# Changing a minibinder against ribosomal protein uL24

The target was large ribosomal subunit protein uL24 from Lacticaseibacillus casei: MKFKTGDKVRVMRGKDAGKEGQITKVLKDADKVVVEGINMIKKHQKPNNANPQGGIIDKEAPIHVSNVMLLDPDTNKPTRIGSEVKDGNKVRIAKKSGTAIDK

The starting design was an 81-residue minibinder: GKLFMIAYEIESKESEGYTPDKEPLPESERKEYEKVVRKYEKEFVENGEKEKLYEYKGKTLEFVYVEFDGEPPYLFVEVYD

Modelled complex:
Amino acid sequence: MKFKTGDKVRVMRGKDAGKEGQITKVLKDADKVVVEGINMIKKHQKPNNANPQGGIIDKEAPIHVSNVMLLDPDTNKPTRIGSEVKDGNKVRIAKKSGTAIDK
Amino acid sequence: GKLFMIAYEIESKESEGYTPDKEPLPESERKEYEKVVRKYEKEFVENGEKEKLYEYKGKTLEFVYVEFDGEPPYLFVEVYD
């Protein structure tokens, strides 16, 4: 899985195309991510002690990683992710700019 | 292609259904697939699966397990023809 929690991404296709957000969960077995503010569904919440009124809440549903691209931390533009070895450690880089994603 | 999605809350065993445009799924179809999800949920959870494909009426059902902070876990089930 090339994405990590905290990565800023842009949605490249579908109803949310053009929207941006940070990854909050990585679901590596499913090749999916949960992105803040993206793929929103409405869920009915029944009344409970913490929320006695209940109501409709918004929740982010998972999306497949093929629908997003990482935003380069320096340019804020979509980039493919490469890797380099620095001091024996593999680090992710933004392919277009060469900028390290993992600092 | 993707026909719809079911968001199923494991603890309450209740679900919501959504078209690809995020509109509510017709109630009869949601109830039918809620029963299907319940049928496979036990096997899925007992095996510790995070993602699995099942078949029903010639459709593919992709189950994905998700935990949210401070909430019960969900199965998100995407249905494809």

The site on the target consisted mostly of strands and was rich in lysines, including Lys25, Lys32, Lys43 and Lys59. Among them lay nonpolar surfaces from Leu27, Ile41, Ala61 and Pro62, while a helix contributed Asp29 and Ala30.

All structures here were generated by a model, and binding effects were predicted from them rather than measured. Each candidate was made from the current lead, the best design up to that point, and compared with it.

## Valine in place of Phe68

With valine in place of Phe68, in a binder loop, predicted binding was weaker. The phenylalanine had rested against the target's Lys59, and the candidate could not be placed reliably. Lysine has a long hydrocarbon stem, which a short valine probably covers less well than a ring does.

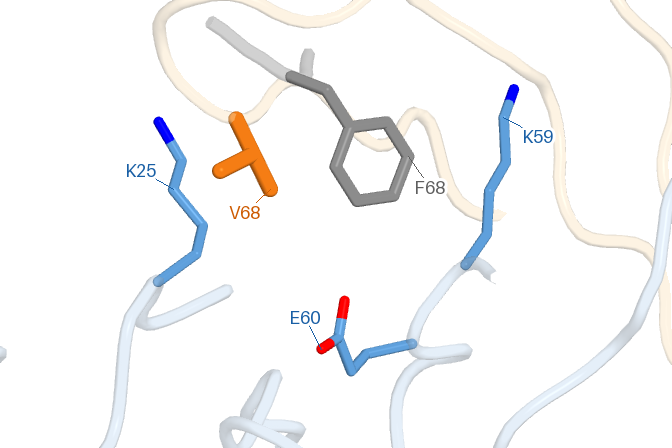
Valine (orange) in place of Phe68 (gray), with the target's Lys25, Lys59 and Glu60 in blue. Only one of the repeated predictions is pictured each time, with dashes for its possible hydrogen bonds; the text goes by what most predictions agree on, which may be fewer bonds.

## Serines in place of Val66 and Glu67

Serines in place of both Val66 and Glu67 came out behind in the prediction. Val66, on the binder's fourth strand, had touched the target's Leu27, and the loop residue Glu67 had hydrogen-bonded through its backbone to target Lys25. No dependable complex emerged. Serine can offer the same backbone bond, so lost nonpolar packing is a plausible cause.

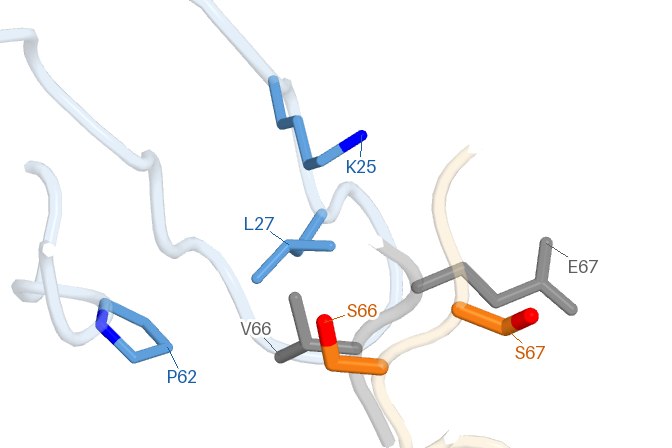
Serines in place of Val66 and Glu67, overlaid on the earlier pose beside target Lys25, Leu27 and Pro62.

## Glycine in place of Asp21, isoleucine in place of Val66

Glycine in place of Asp21, together with isoleucine in place of Val66, weakened predicted binding. Asp21 had made a backbone hydrogen bond from its loop to the target's Lys15, and the new contacts were uncertain. Glycine may have loosened the loop, or isoleucine may have crowded target Leu27.

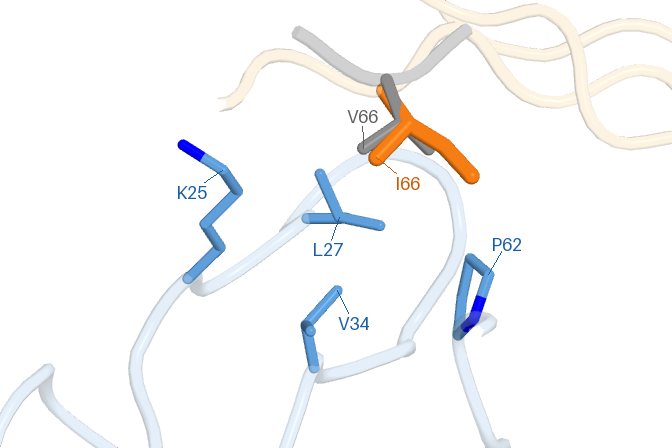
Isoleucine in place of Val66, overlaid on the earlier pose near target Lys25, Leu27, Val34 and Pro62.

## Isoleucine in place of Asp69, glutamine in place of Glu78

A candidate with isoleucine in place of Asp69 and glutamine in place of Glu78 fell behind in the prediction. Asp69, in a loop, had only grazed the target's Lys25, whereas Glu78, on the fifth strand, had formed a salt bridge with target Lys32. Neutral glutamine cannot keep that charge pairing, but with paired changes and no reliable structure, the cause stayed open.

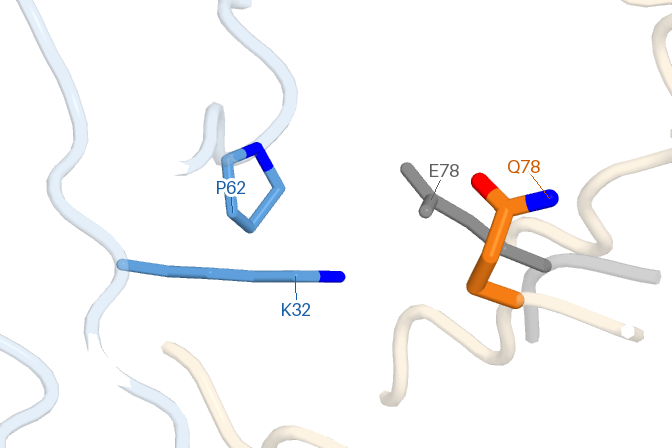
Glutamine in place of Glu78, with the target's Lys32 and Pro62.

## Tryptophan in place of Phe68, tyrosine in place of Glu78

Tryptophan in place of Phe68 and tyrosine in place of Glu78 gave stronger predicted binding, and this candidate became the current lead. Trp68 kept the contact with the target's Lys59 and also reached Lys25. Tyr78 gave up the salt bridge but lay against target Lys32 and Pro62, hydrogen-bonding to the proline's backbone.

Broad rings plausibly suit these lysine stems and the proline, though neither change was tested alone. Elsewhere, binder Pro20 met target Lys15, while binder Tyr18 lost its contacts with Ile41 and Lys42.

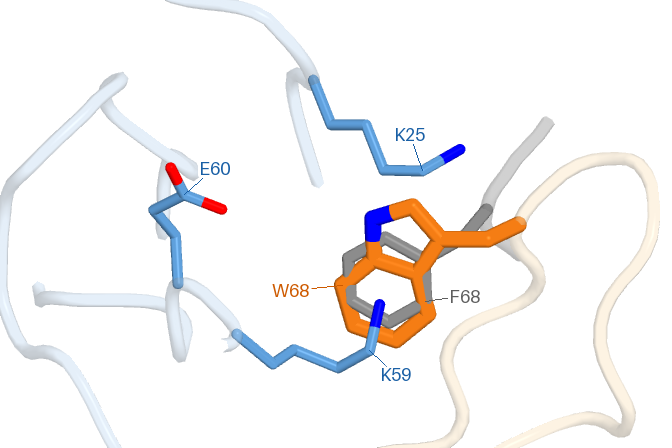
Tryptophan in place of Phe68, beside the target's Lys25, Lys59 and Glu60.

## Alanine in place of Glu71

Alanine in place of Glu71 made predicted binding much weaker. In the current lead, this loop glutamate formed salt bridges with the target's Lys43 and Lys59. Alanine has neither the charge nor the reach to do so, which likely explains the drop, although its own arrangement could not be settled.

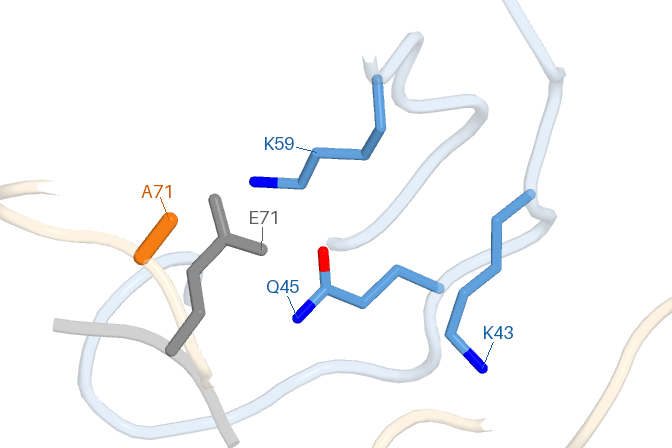
Alanine in place of Glu71, with the target's Lys43, Gln45 and Lys59.

## Alanine in place of Glu71, phenylalanine in place of Tyr78

Combining alanine in place of Glu71 with phenylalanine in place of Tyr78 left the candidate far behind in the prediction. It lacked both the loop's acid and the hydroxyl that could bond to target Pro62, and it had no trustworthy placement. Alanine had caused a large drop alone, so this said little about phenylalanine.

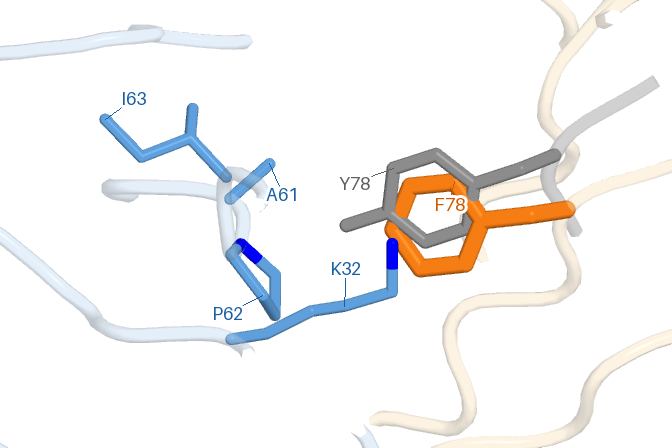
Phenylalanine in place of Tyr78, near the target's Lys32, Ala61, Pro62 and Ile63.

## Leucine in place of Lys2

Leucine in place of Lys2 came out ahead in the prediction and was carried forward. Neither residue at this loop position touched the target consistently. Elsewhere, binder Tyr18 regained its packing against target Ile41, and binder Lys22 met target Lys15. The effect may have been indirect, and the local contacts did not explain it.

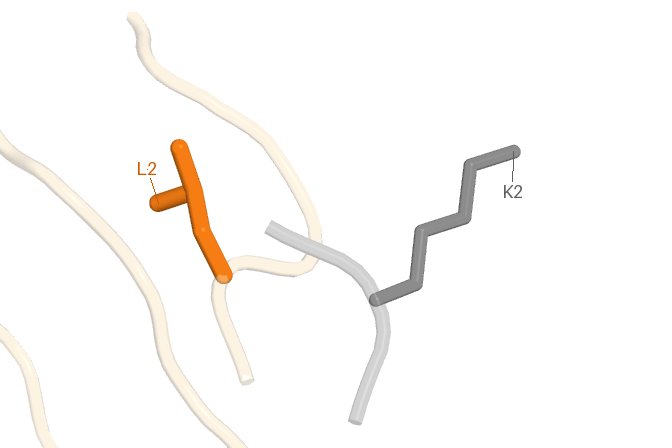
Leucine in place of Lys2, with the old binder overlaid on the new pose and no target residue close enough to draw.

## Leucine in place of Tyr78

With leucine in place of Tyr78, predicted binding was far weaker. The tyrosine had covered target Lys32 and Pro62 and bonded to the latter's backbone, while the leucine candidate found no convincing fit. Leucine has neither a flat ring nor a hydroxyl, which suggested that being nonpolar was not enough here.

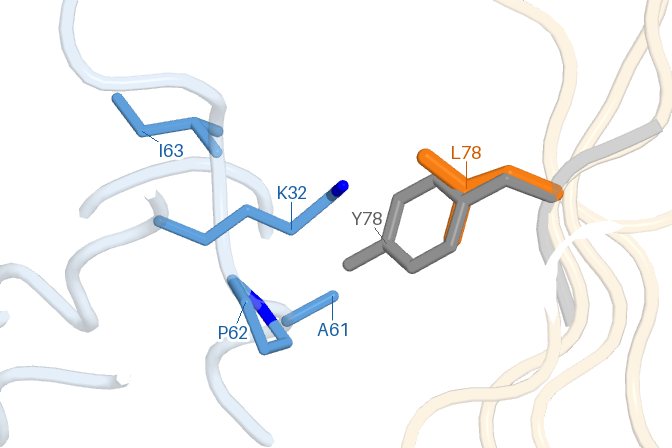
Leucine in place of Tyr78, overlaid on the earlier pose with target Lys32, Ala61, Pro62 and Ile63.

## Aspartate in place of Glu9, phenylalanine in place of Glu51

Aspartate in place of Glu9 and phenylalanine in place of Glu51 strengthened predicted binding, and both joined the current lead. On the first strand, Glu9 had by now only brushed the target's Lys43, but the shorter Asp9 formed a salt bridge with it. On the third strand, Phe51 lay against target Asp29 and Ala30 as the glutamate had, without putting a negative charge beside Asp29.

Either change could have helped. The binder also gained a salt bridge from Glu14 to target Lys46, a hydrogen bond from Lys22 to the backbone of target Met40, and packing from Tyr74 onto target Ile41.

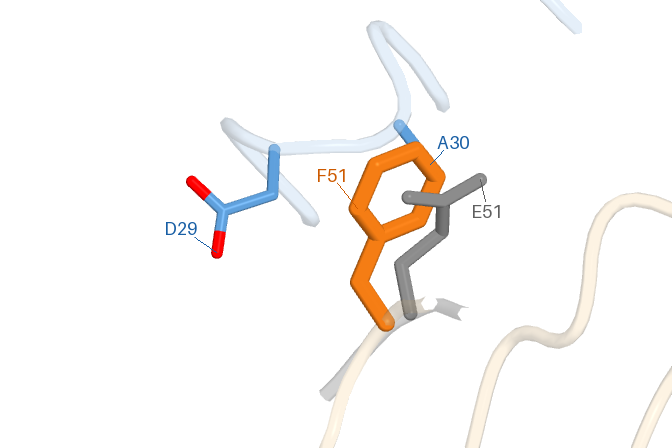
Phenylalanine in place of Glu51, beside the target's Asp29 and Ala30.

## Glutamine in place of Val64

Glutamine in place of Val64 came out far behind in the prediction. This fourth-strand valine had nestled against the target's Ala30 and Lys32. A longer, polar side chain probably suited that close nonpolar contact poorly, though the modelled complex was too uncertain to show how.

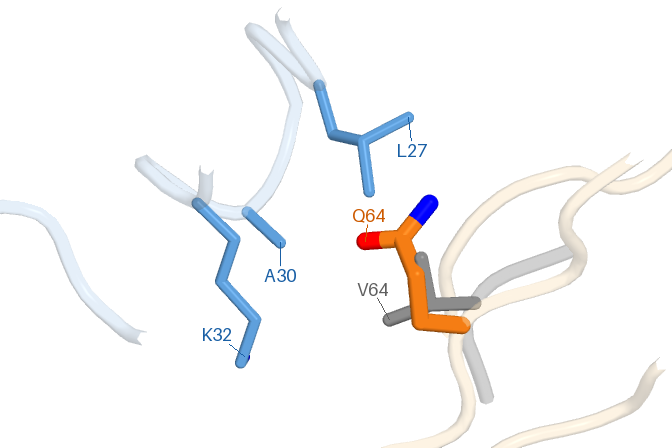
Glutamine in place of Val64, with the target's Leu27, Ala30 and Lys32.

## Glutamate in place of Asp9, tyrosine in place of Phe51

For glutamate in place of Asp9 and tyrosine in place of Phe51, predicted binding was weaker. Glu9 lost the salt bridge to target Lys43 and merely skimmed His44, while Tyr51 stayed against target Asp29 and Ala30. Binder Val64 and Tyr74 also slipped off Lys32 and Ile41, respectively. The contacts pointed toward position 9 without ruling out the tyrosine.

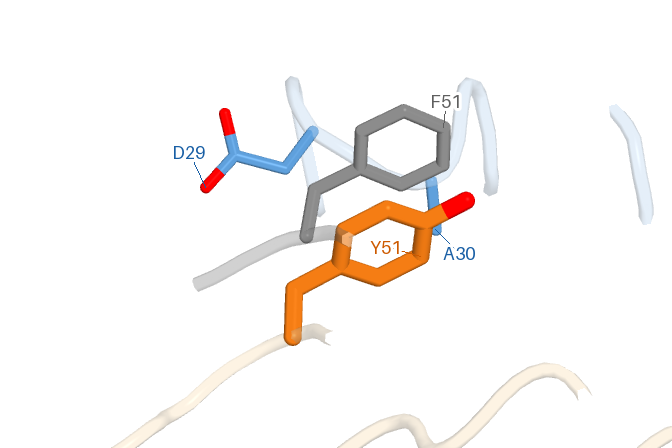
Tyrosine in place of Phe51, next to the target's Asp29 and Ala30.

## Aspartate in place of Tyr74

Aspartate in place of Tyr74 moved ahead in the prediction, making this candidate the current lead. The fifth-strand tyrosine had lain across the target's Ile41, Lys43 and Lys59. Aspartate kept only Lys43, but added a salt bridge to it. In this positive patch, a matching charge was apparently worth more than a ring.

Binder Asp9 also settled against Lys43, Ser12 hydrogen-bonded to the backbone of target His44, and Glu14 traded its Lys46 salt bridge for contact with His44.

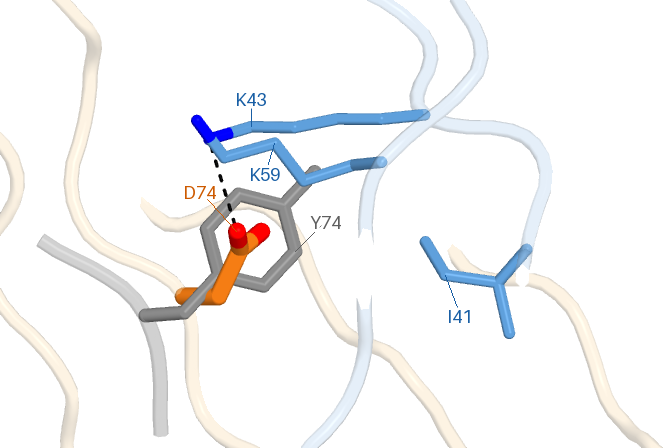
Aspartate in place of Tyr74, with the target's Ile41, Lys43 and Lys59.

## Isoleucine in place of Glu11, glutamine in place of Val66

Isoleucine in place of Glu11, paired with glutamine in place of Val66, gave much weaker predicted binding. Loop position 11 lost its faint touch on target Lys46. Gln66 still met target Lys25 and Leu27, as valine had, but a polar amide may be a poor partner for leucine. Binder Ala7, Glu14 and Glu16 also lost packing with target Ile41, His44 and Lys42, respectively, and neither change could be singled out.

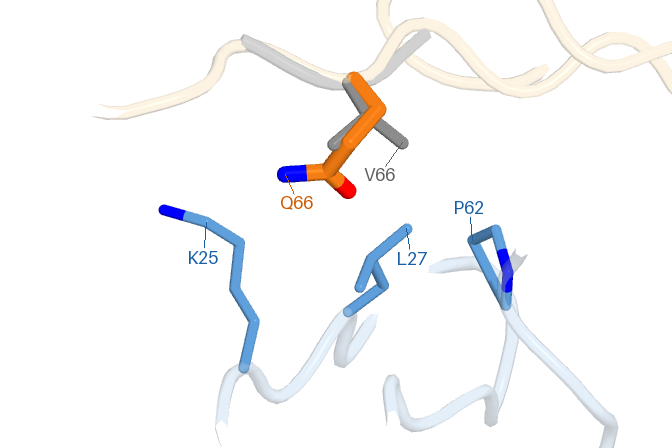
Glutamine in place of Val66, near the target's Lys25, Leu27 and Pro62.

## Leucine in place of Asp9, threonine in place of Glu14

Leucine in place of Asp9 and threonine in place of Glu14 put the candidate far behind in the prediction. Leu9 gave up the salt bridge to target Lys43 and only grazed Ile41 and Ala61. Thr14, on the second strand, lost contact with target His44.

The binder shifted, reaching the target's Ile63, His64 and Asn67 while losing contacts made by its own Met5, Ala7 and Ser12. One or both acids may have helped hold the earlier alignment.

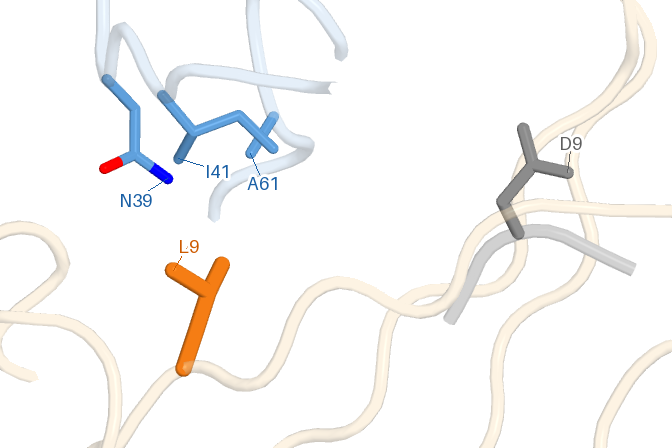
Leucine in place of Asp9, with the old binder overlaid on the new pose near target Asn39, Ile41 and Ala61.

## Glutamines in place of Glu11 and Tyr80

Glutamines in place of Glu11 and Tyr80 left predicted binding about the same and were not kept. Gln11 brushed target Pro47 and Asn48 as well as Lys46, while position 80, on the fifth strand, lost a glancing contact with target Lys32. Binder Ser12 gained Lys46 as a partner, and Ala7 lost Ile41. Both changed positions seemed peripheral.

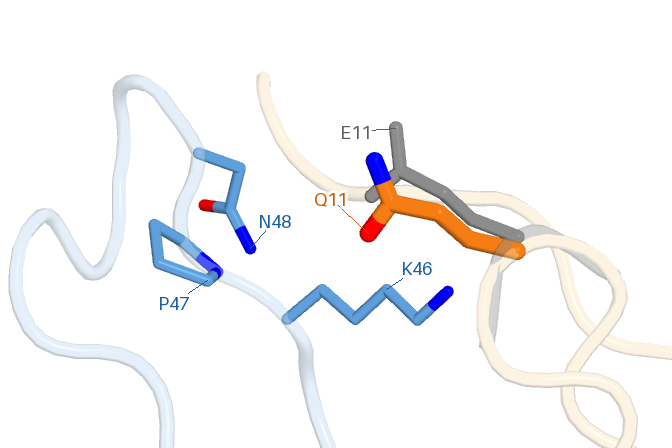
Glutamine in place of Glu11, with the target's Lys46, Pro47 and Asn48.

## Lysine in place of Phe51

Lysine in place of Phe51 came out roughly level in the prediction, so phenylalanine stayed. Lysine lay against the same target residues, Asp29 and Ala30, although binder Asp9 and Tyr78 lost packing with Lys43 and Pro62, respectively. A ring appeared unnecessary here, perhaps because lysine supplies a nonpolar stem and a charge compatible with Asp29.

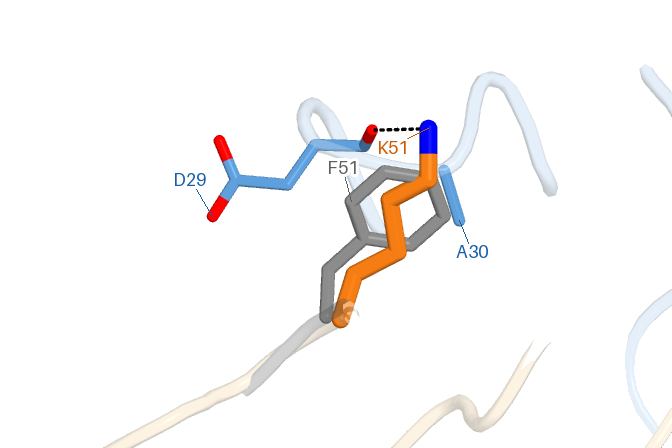
Lysine in place of Phe51, beside the target's Asp29 and Ala30.

## Glutamine in place of Lys22, leucine in place of Glu62

With glutamine in place of Lys22 and leucine in place of Glu62, predicted binding was weaker. In its loop, Gln22 kept the contacts with target Lys15 and Asn39 but lost the bond to Met40's backbone. On the fourth strand, Leu62 reduced a salt bridge with target Lys32 to a light touch. Either loss could have mattered, as could binder Val66 leaving Leu27 and Glu71 losing its hydrogen bond to Gln45.

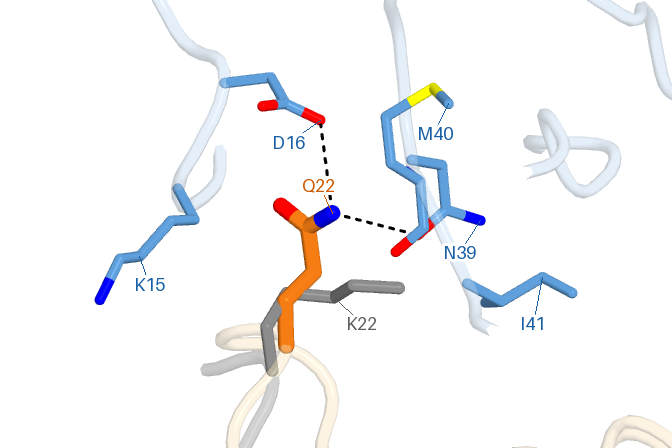
Glutamine in place of Lys22, with target residues including Lys15, Asn39 and Met40.

## Phenylalanine in place of Tyr78

On its own, phenylalanine in place of Tyr78 left predicted binding essentially unchanged, and the current lead kept tyrosine. The ring still covered target Lys32 and Pro62 without the backbone hydrogen bond, while binder Ala7 and Val64 lost contact with Ile41 and Lys32, respectively. Set beside leucine's large drop in an earlier design, this suggested that the ring mattered more than the hydroxyl.

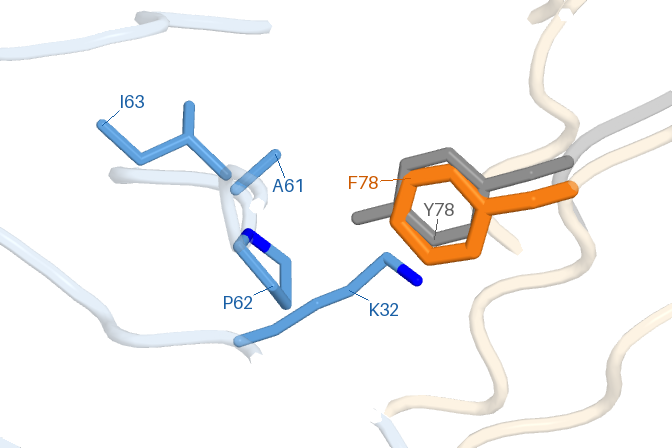
Phenylalanine in place of Tyr78, with the target's Lys32, Ala61, Pro62 and Ile63.

## The resulting design

The best design carried leucine in place of Lys2, aspartate in place of Glu9, phenylalanine in place of Glu51, tryptophan in place of Phe68, aspartate in place of Tyr74 and tyrosine in place of Glu78. Its predicted binding was far stronger than the starting design's, and its interface was modelled with confidence.

Its sequence was: GLLFMIAYDIESKESEGYTPDKEPLPESERKEYEKVVRKYEKEFVENGEKFKLYEYKGKTLEFVYVEWDGEPPDLFVYVYD

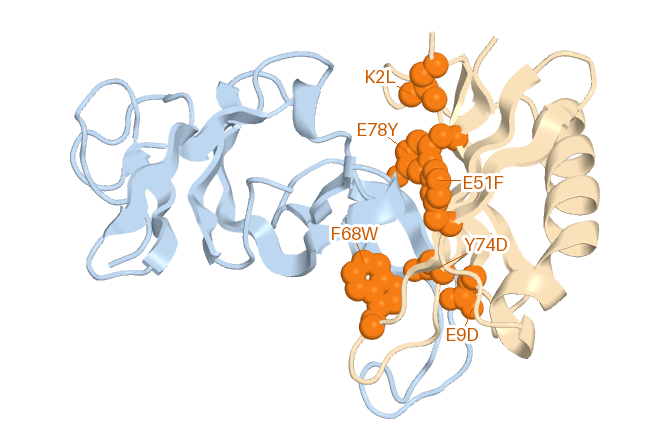
The final complex, with the target in pale blue, the binder in pale orange and side chains that differ from the start as orange spheres.

## What this target wants from a binder

The predictions favored meeting the target's lysines with acids at their tips and rings along their stems. The preferred acids were binder Asp9 and Asp74 at target Lys43, and Glu71 at Lys59, with the clearest evidence for positions 71 and 74. Glu62 may play a similar part at Lys32. The preferred rings were tryptophan at binder position 68, against target Lys25, Val34 and Lys59, and tyrosine or phenylalanine at 78, against Lys32 and Pro62.

They also favored keeping compact, nonpolar valines at binder positions 64 and 66, facing target Ala30 and Leu27, although 66 was only changed alongside other positions. Position 51 accepted phenylalanine or lysine, and 11 and 80 tolerated glutamine.

By the same predictions, the changes to avoid were removing the acid at 71, shrinking the rings at 68 or 78 to aliphatic side chains, and putting a longer polar residue at 64. Paired changes cautioned, less firmly, against polar residues at 66 and against giving up the aspartate at 9.